# Side-chain changes in a minibinder against a sigma-70 family protein

The surface covered by the binder consisted of helices bearing both charged and nonpolar side chains, together with a largely hydrophobic loop. It belonged to a sigma-70 family RNA polymerase sigma factor from Comamonadaceae. All structures and outcomes described here were computed predictions, and none was measured experimentally.

Target sequence: MARIDRIKKRLDNWALWKCRGDGGGLGFHTRNILAVDVWARGSYNGAMIPVFEQEAEETNQAVEWLKESRPQVFTTLQRIYLQDLGVNETARRYGVSKSTVCSHLEQADAAIDLWLQERTLEKERAQVKARAEAAALKRSFTT

Starting binder, 63 residues: QDEDEDEDEDERRARLKKGYLYVRPALRLYAHYINDPKYGPLYRYYYDVTKKLEKKLKKLLSQ

In the starting model, the binder's first helix laid Y22, P25 and A26 around target L16, with binder L21 against target Q83 and binder L29 against target N13. Binder R24, R28 and H32 made polar contacts with the acidic target residues D12 and D84, while binder Y30 and Y33 met the target loop at P50 and F52. On the second helix, binder L53 touched target A35.

Each variant was made from the best design at that point, termed the parent, and all mutations were in the binder.

## The flanks of the interface

Relative to the starting design, L21→I with Y43→F weakened the predicted association. In the first helix, L21 had rested on target Q83, while Y43 in the second had only grazed target P50 and F52. The variant could not be placed reliably on the target. Both mutations were conservative, one moving a branch point and the other removing a hydroxyl, and the contacts did not explain the decline. The parent was kept.

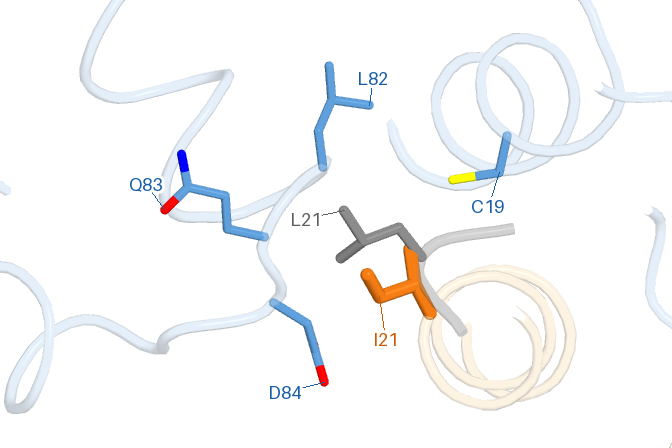
L21→I near target C19, L82, Q83 and D84, with the old side chain in gray, the new one in orange and target residues in blue. Here and below, any dashes link polar atoms that lie close in one sampled model; the text follows the consensus of the predictions, so the two can differ.

When edited by V49→N and T50→W in the second helix, the binder was expected to bind more strongly. T50 had made no lasting contact, whereas W50 lay against target L34 and I49 in a shifted pose. N49 lost the faint contact of V49 with target Y44. Covering aliphatic side chains with a broad indole ring was a plausible source of the gain, although neither mutation was tested alone. This variant became the parent.

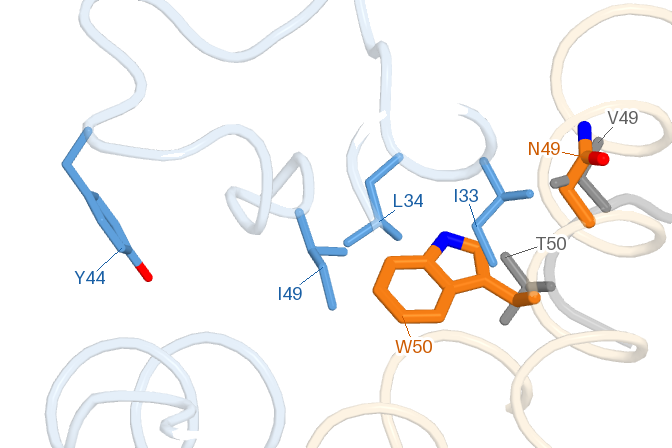
T50→W and V49→N with target I33, L34, Y44 and I49.

Adding R15→T in the first helix and L42→V in the second left predicted binding about the same. Neither original residue had engaged the target steadily. T15 brushed target F28 and N32, V42 remained uninvolved, and binder Y22 gained a contact with target F28. These additions apparently mattered little, and the mutations were not carried forward.

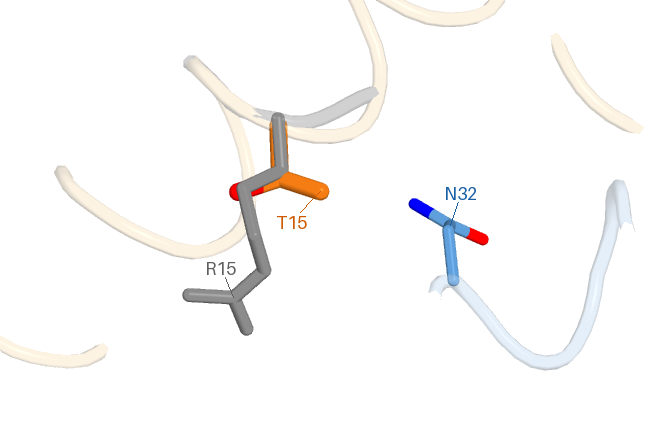
R15→T near target N32, with the old binder laid onto the new pose.

## The helical face around target L16

Compared with the parent, K18→D, L21→M and P25→D greatly weakened the modelled association. In the first helix, K18 had skimmed target L26, L21 had met target Q83, and P25 had sat on target A15 and L16. No dependable pose remained. Burying a carboxylate against that nonpolar patch would be costly, making D25 a likely but unproven cause. The variant was discarded.

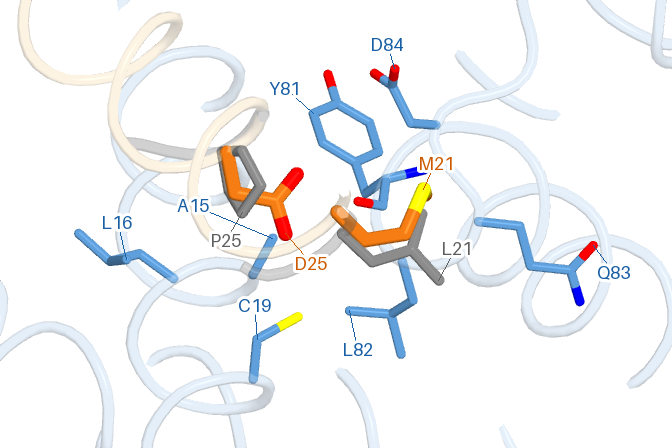
P25→D and L21→M laid onto the earlier pose, near target A15, L16, C19 and Q83.

With the single mutation L29→K, the binder was predicted to bind far less strongly. L29 had packed against target N13 from the first helix, and the lysine variant had no well-defined placement. The site probably favored a nonpolar side chain, since lysine would have to shed water from its charged tip to enter the interface. Leucine was retained.

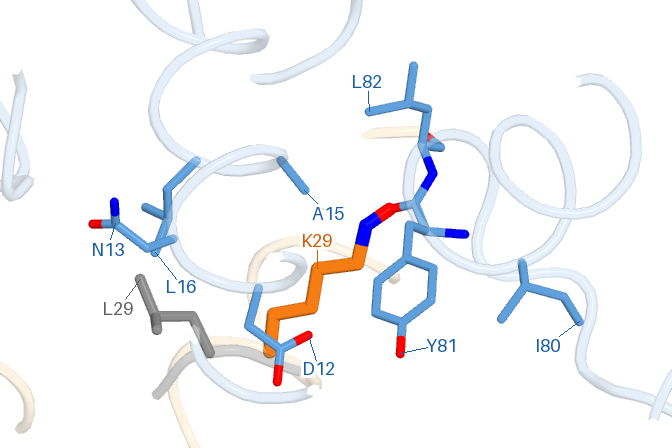
L29→K among target residues including D12, N13, L16 and Y81.

Introducing L21→I, P25→A and K56→R made computed binding tighter. The pose shifted, with I21 reaching target D84 as well as Q83, and A25 resting on target L16 without the former A15 contact. In the second helix, R56 formed a salt bridge to target D37 where lysine had lacked a steady partner. Binder Y22 and L57 gained target F28 and V36, respectively, while binder R28 lost its packing against target Y81.

Alanine suits a helix better than proline, and arginine pairs well with a carboxylate, but the contributions were not separated. L21→I had also appeared in a poorer variant, so its own value was uncertain. All three mutations were carried forward.

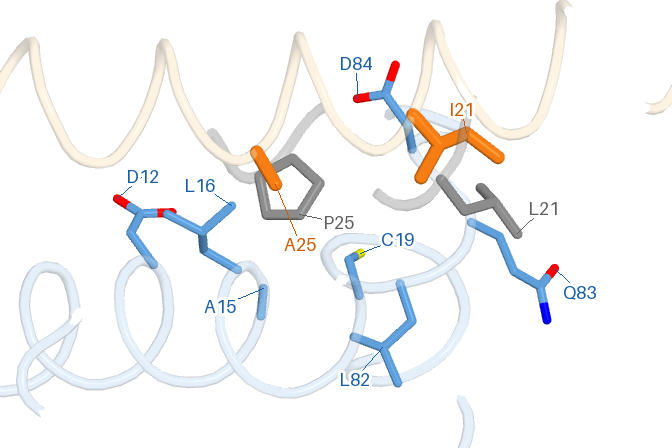
L21→I and P25→A with target residues including A15, L16, Q83 and D84.

Relative to this new parent, A25→E, R28→P and R56→K sharply weakened the predicted association. R28 had formed salt bridges with target D12 and D84 and a hydrogen bond to the backbone of target Y81, while A25 had touched target L16 and R56 had paired with target D37. The variant gave no credible complex. Proline removed the charge and could have distorted the first helix, and glutamate was a poor match for a leucine surface, so several causes were possible. The parent stood.

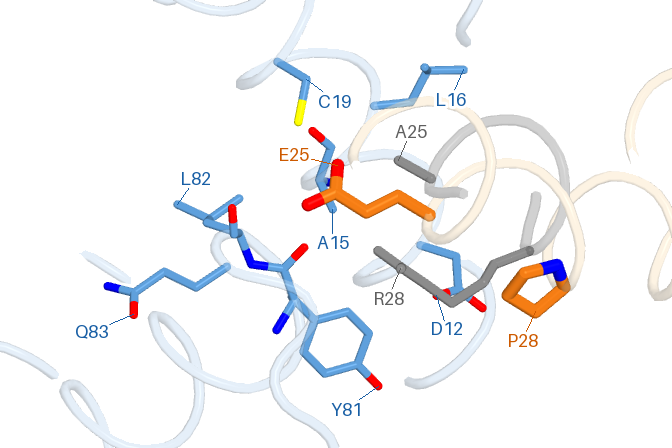
R28→P and A25→E laid onto the earlier pose, near target D12, A15, L16 and Y81.

Once edited by G19→L and Y22→L in the first helix, the binder was expected to bind more strongly. L22 preserved the tyrosine's contacts with target L16, C19 and R20 and exchanged target F28 for I49. G19 had grazed target F28, whereas L19 had no persistent partner in this model. A better fit at position 22 or a steadier helix without glycine could have accounted for the gain. Both leucines were adopted.

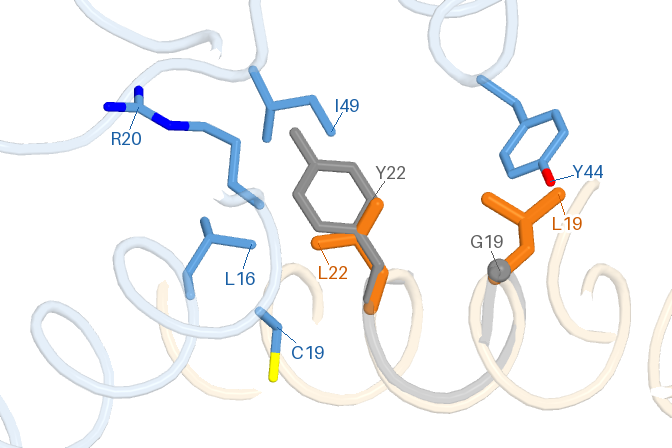
Y22→L and G19→L with target L16, C19, R20, Y44 and I49, the old binder laid onto the new pose.

## The target's aspartates and the P50 loop

Adding R28→Y and Y30→I made predicted binding much weaker. From the first helix, R28 had linked target D12, Y81 and D84, while Y30 had leaned on target L16 and hydrogen-bonded to the backbone of target P50. The variant's position was unresolved. Tyrosine could not supply arginine's charge, nor isoleucine a hydroxyl, and either loss may have mattered. Neither mutation was kept.

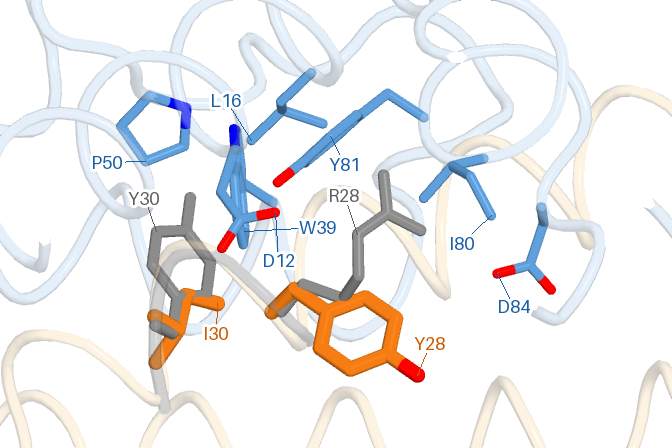
R28→Y and Y30→I laid onto the earlier pose, near target D12, L16, P50, Y81 and D84.

Against the same parent, Y30→L alone weakened the modelled association. The binder shifted, and L30 met target I49 in place of the L16 contact and the hydrogen bond to target P50. Hydrophobicity alone therefore seemed insufficient at a site where tyrosine offered both a ring and a hydroxyl able to reach the loop backbone. Y30 was retained.

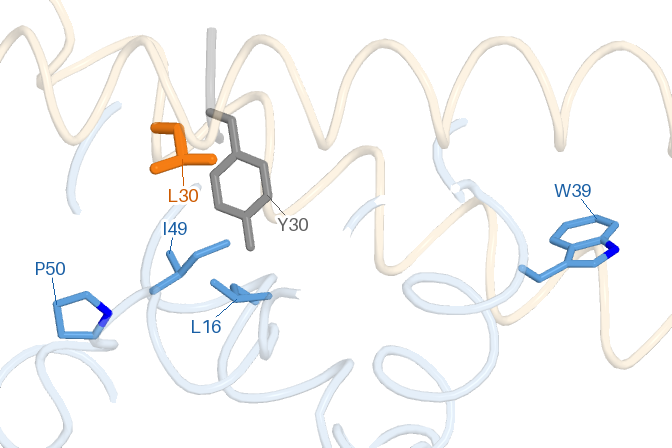
Y30→L with target L16, W39, I49 and P50.

Carrying R28→Y and Y43→R, the binder was predicted to bind far less strongly. The mutations removed the arginine that bridged target D12 and D84, along with a second-helix tyrosine that lightly touched target F52, and no reliable pose emerged. Every variant lacking R28 had fared much worse, which implicated its charged network, although R28 was never changed alone. The parent was unchanged.

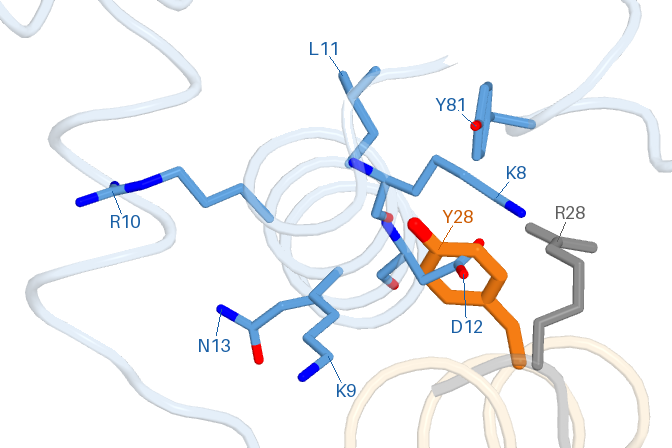
R28→Y laid onto the earlier pose, near target K8, K9, D12, N13 and Y81.

Introducing L53→N in the second helix made no appreciable difference to computed binding. L53 had no stable target contact in this parent, whereas N53 lay against target D37. The position seemed to tolerate a small polar side chain without benefiting from the added contact, and leucine stayed.

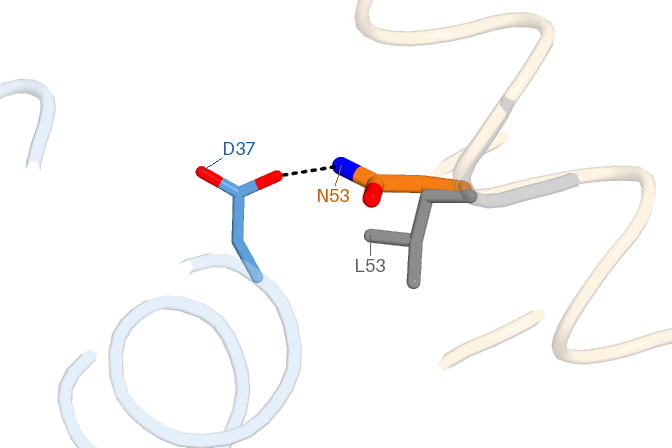
L53→N beside target D37, with the old binder laid onto the new pose.

Relative to the parent, R24→M and H32→E greatly weakened the predicted association. In the first helix, R24 had formed a salt bridge with target D84, and H32 had contacted target K9 and hydrogen-bonded to target D12. The variant could not be positioned with confidence. Methionine removed a complementary charge, and glutamate may have been repelled by D12 despite the nearby lysine, but the two effects could not be distinguished. Both mutations were dropped.

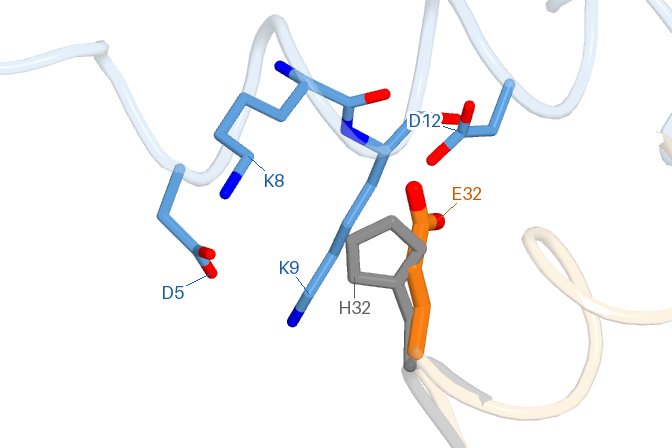
H32→E laid onto the earlier pose, near target D5, K8, K9 and D12.

## Packing along the binder's first helix

When edited by V23→A, the binder was expected to bind more strongly. Neither side chain made steady contact with the target, so direct contacts did not explain the result. The pose did shift, and the smaller, helix-favoring alanine may have let the binder settle differently. This variant became the parent.

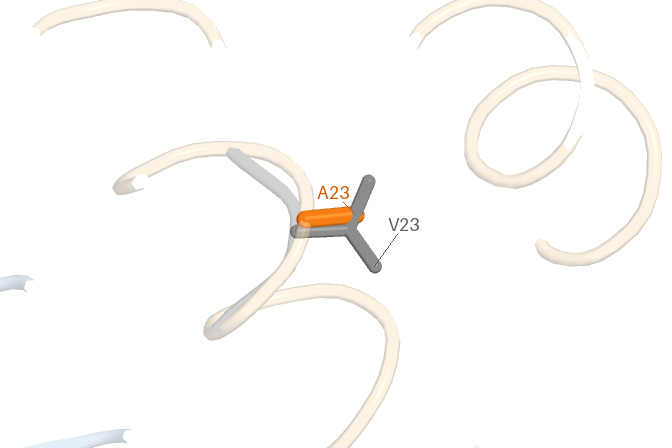
V23→A with the old binder laid onto the new pose and no target residue close enough to be drawn.

Adding L22→F made predicted binding weaker. In this parent, L22 rested on target C19 and R20. F22 kept those partners and also reached target L16, F28, T30 and I49, while binder R56 gained target L34. The wider contact thus gave no account of the decline, though the rigid ring may have fitted less comfortably than leucine. L22 was kept.

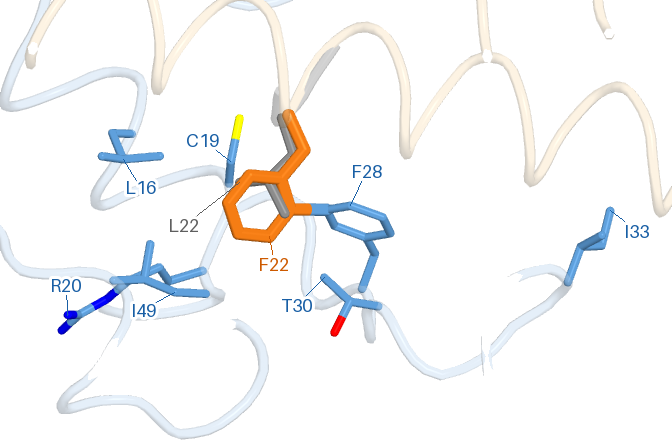
L22→F with target L16, C19, R20, F28, T30, I33 and I49.

Compared with the parent, R15→K and A26→G weakened the computed association. Position 15 had no steady partner before or after. A26 had packed against target L16, which G26 scarcely reached, and binder Y30 also lost its contact with that leucine. Removal of the alanine methyl group, together with glycine's flexibility, was the likelier explanation, though it was not isolated. The variant was set aside.

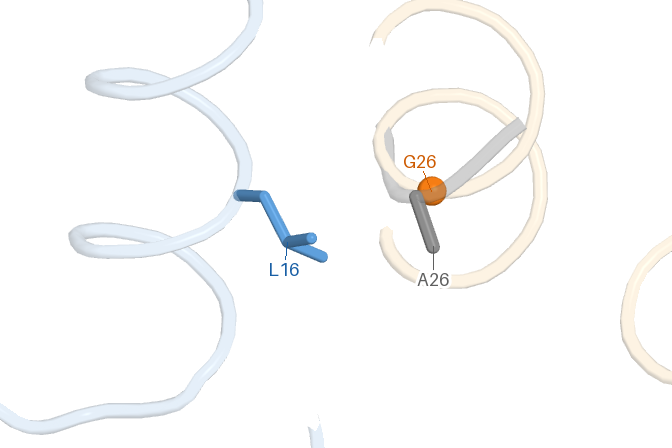
A26→G beside target L16.

With L16→V and L29→W in its first helix, the binder was predicted to bind much less strongly. Binder position 16 made no lasting contact in either form. L29 had nestled among target D12, N13 and L16, but W29 only grazed D12 in an altered pose. Binder A26 and Y30 lost target L16, and Y30 also lost its hydrogen bond to target P50. The indole was probably too large for the site and displaced the helix. Neither mutation was adopted.

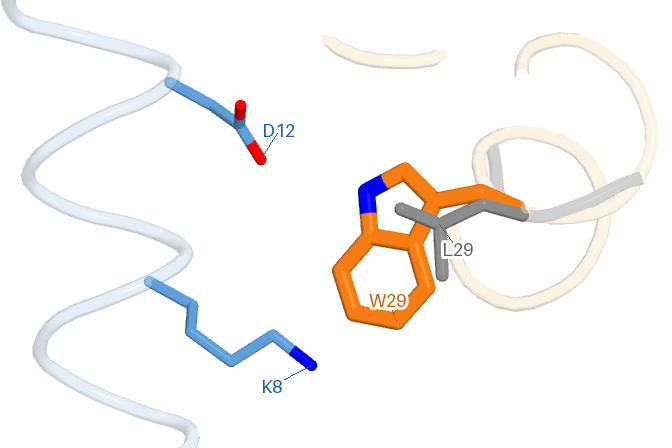
L29→W near target K8 and D12, with the old binder laid onto the new pose.

Introducing L29→N, W50→M and K59→E made modelled binding far weaker. As the pose moved, N29 traded leucine's packing for a hydrogen bond to target K9. In the second helix, M50 lost tryptophan's contact with target I49, and position 59 remained unengaged. Binder R28 no longer packed against target D12, and binder Y30 lost its bond to target P50. The new polar contact apparently could not offset these combined losses, and the parent was retained.

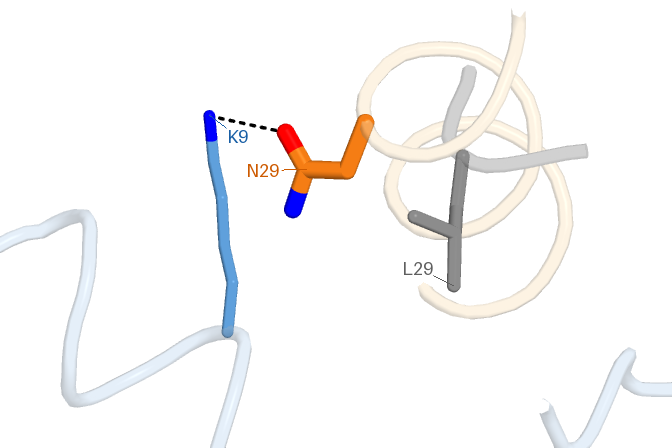
L29→N beside target K9, with the old binder laid onto the new pose.

## The interface as a whole

The best design was the V23→A variant, which also carried G19→L, L21→I, Y22→L, P25→A, V49→N, T50→W and K56→R. Its predicted binding was far better than that of the starting design, and its interface was modelled with confidence. In that model, binder L19 touched target I33 and binder Y46 touched target P50, but the earlier salt bridge from binder R56 was not among the steady contacts.

Final binder: QDEDEDEDEDERRARLKKLYILARAALRLYAHYINDPKYGPLYRYYYDNWKKLEKRLKKLLSQ

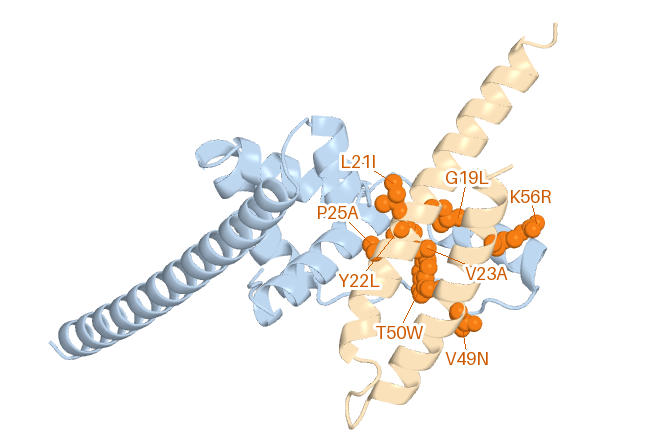
The final complex, with the target in pale blue, the binder in pale orange and side chains that differ from the start as orange spheres.

The predictions favored a first helix that combined compact nonpolar packing with polar partners for the target's aspartates. The preferred binder had alanines at 25 and 26 over target L16, leucine at 29 among target D12, N13 and L16, and leucine at 22 against target C19 and R20. It kept arginines at 24 and 28 and histidine at 32 facing target D84 and D12. Aromatic side chains covered the target loop, with binder Y30 bonded to the P50 backbone, binder Y33 on F52 and binder W50 on I49.

Single mutations argued against lysine at binder position 29, phenylalanine at 22 and leucine at 30. Combined mutations argued, less directly, against acidic residues at 25 or 32, glycine at 26, bulky or polar residues at 29, and the loss of R24 or R28. Overall, the predictions favored side chains matched to each site in size and charge over those that merely touched more of the target.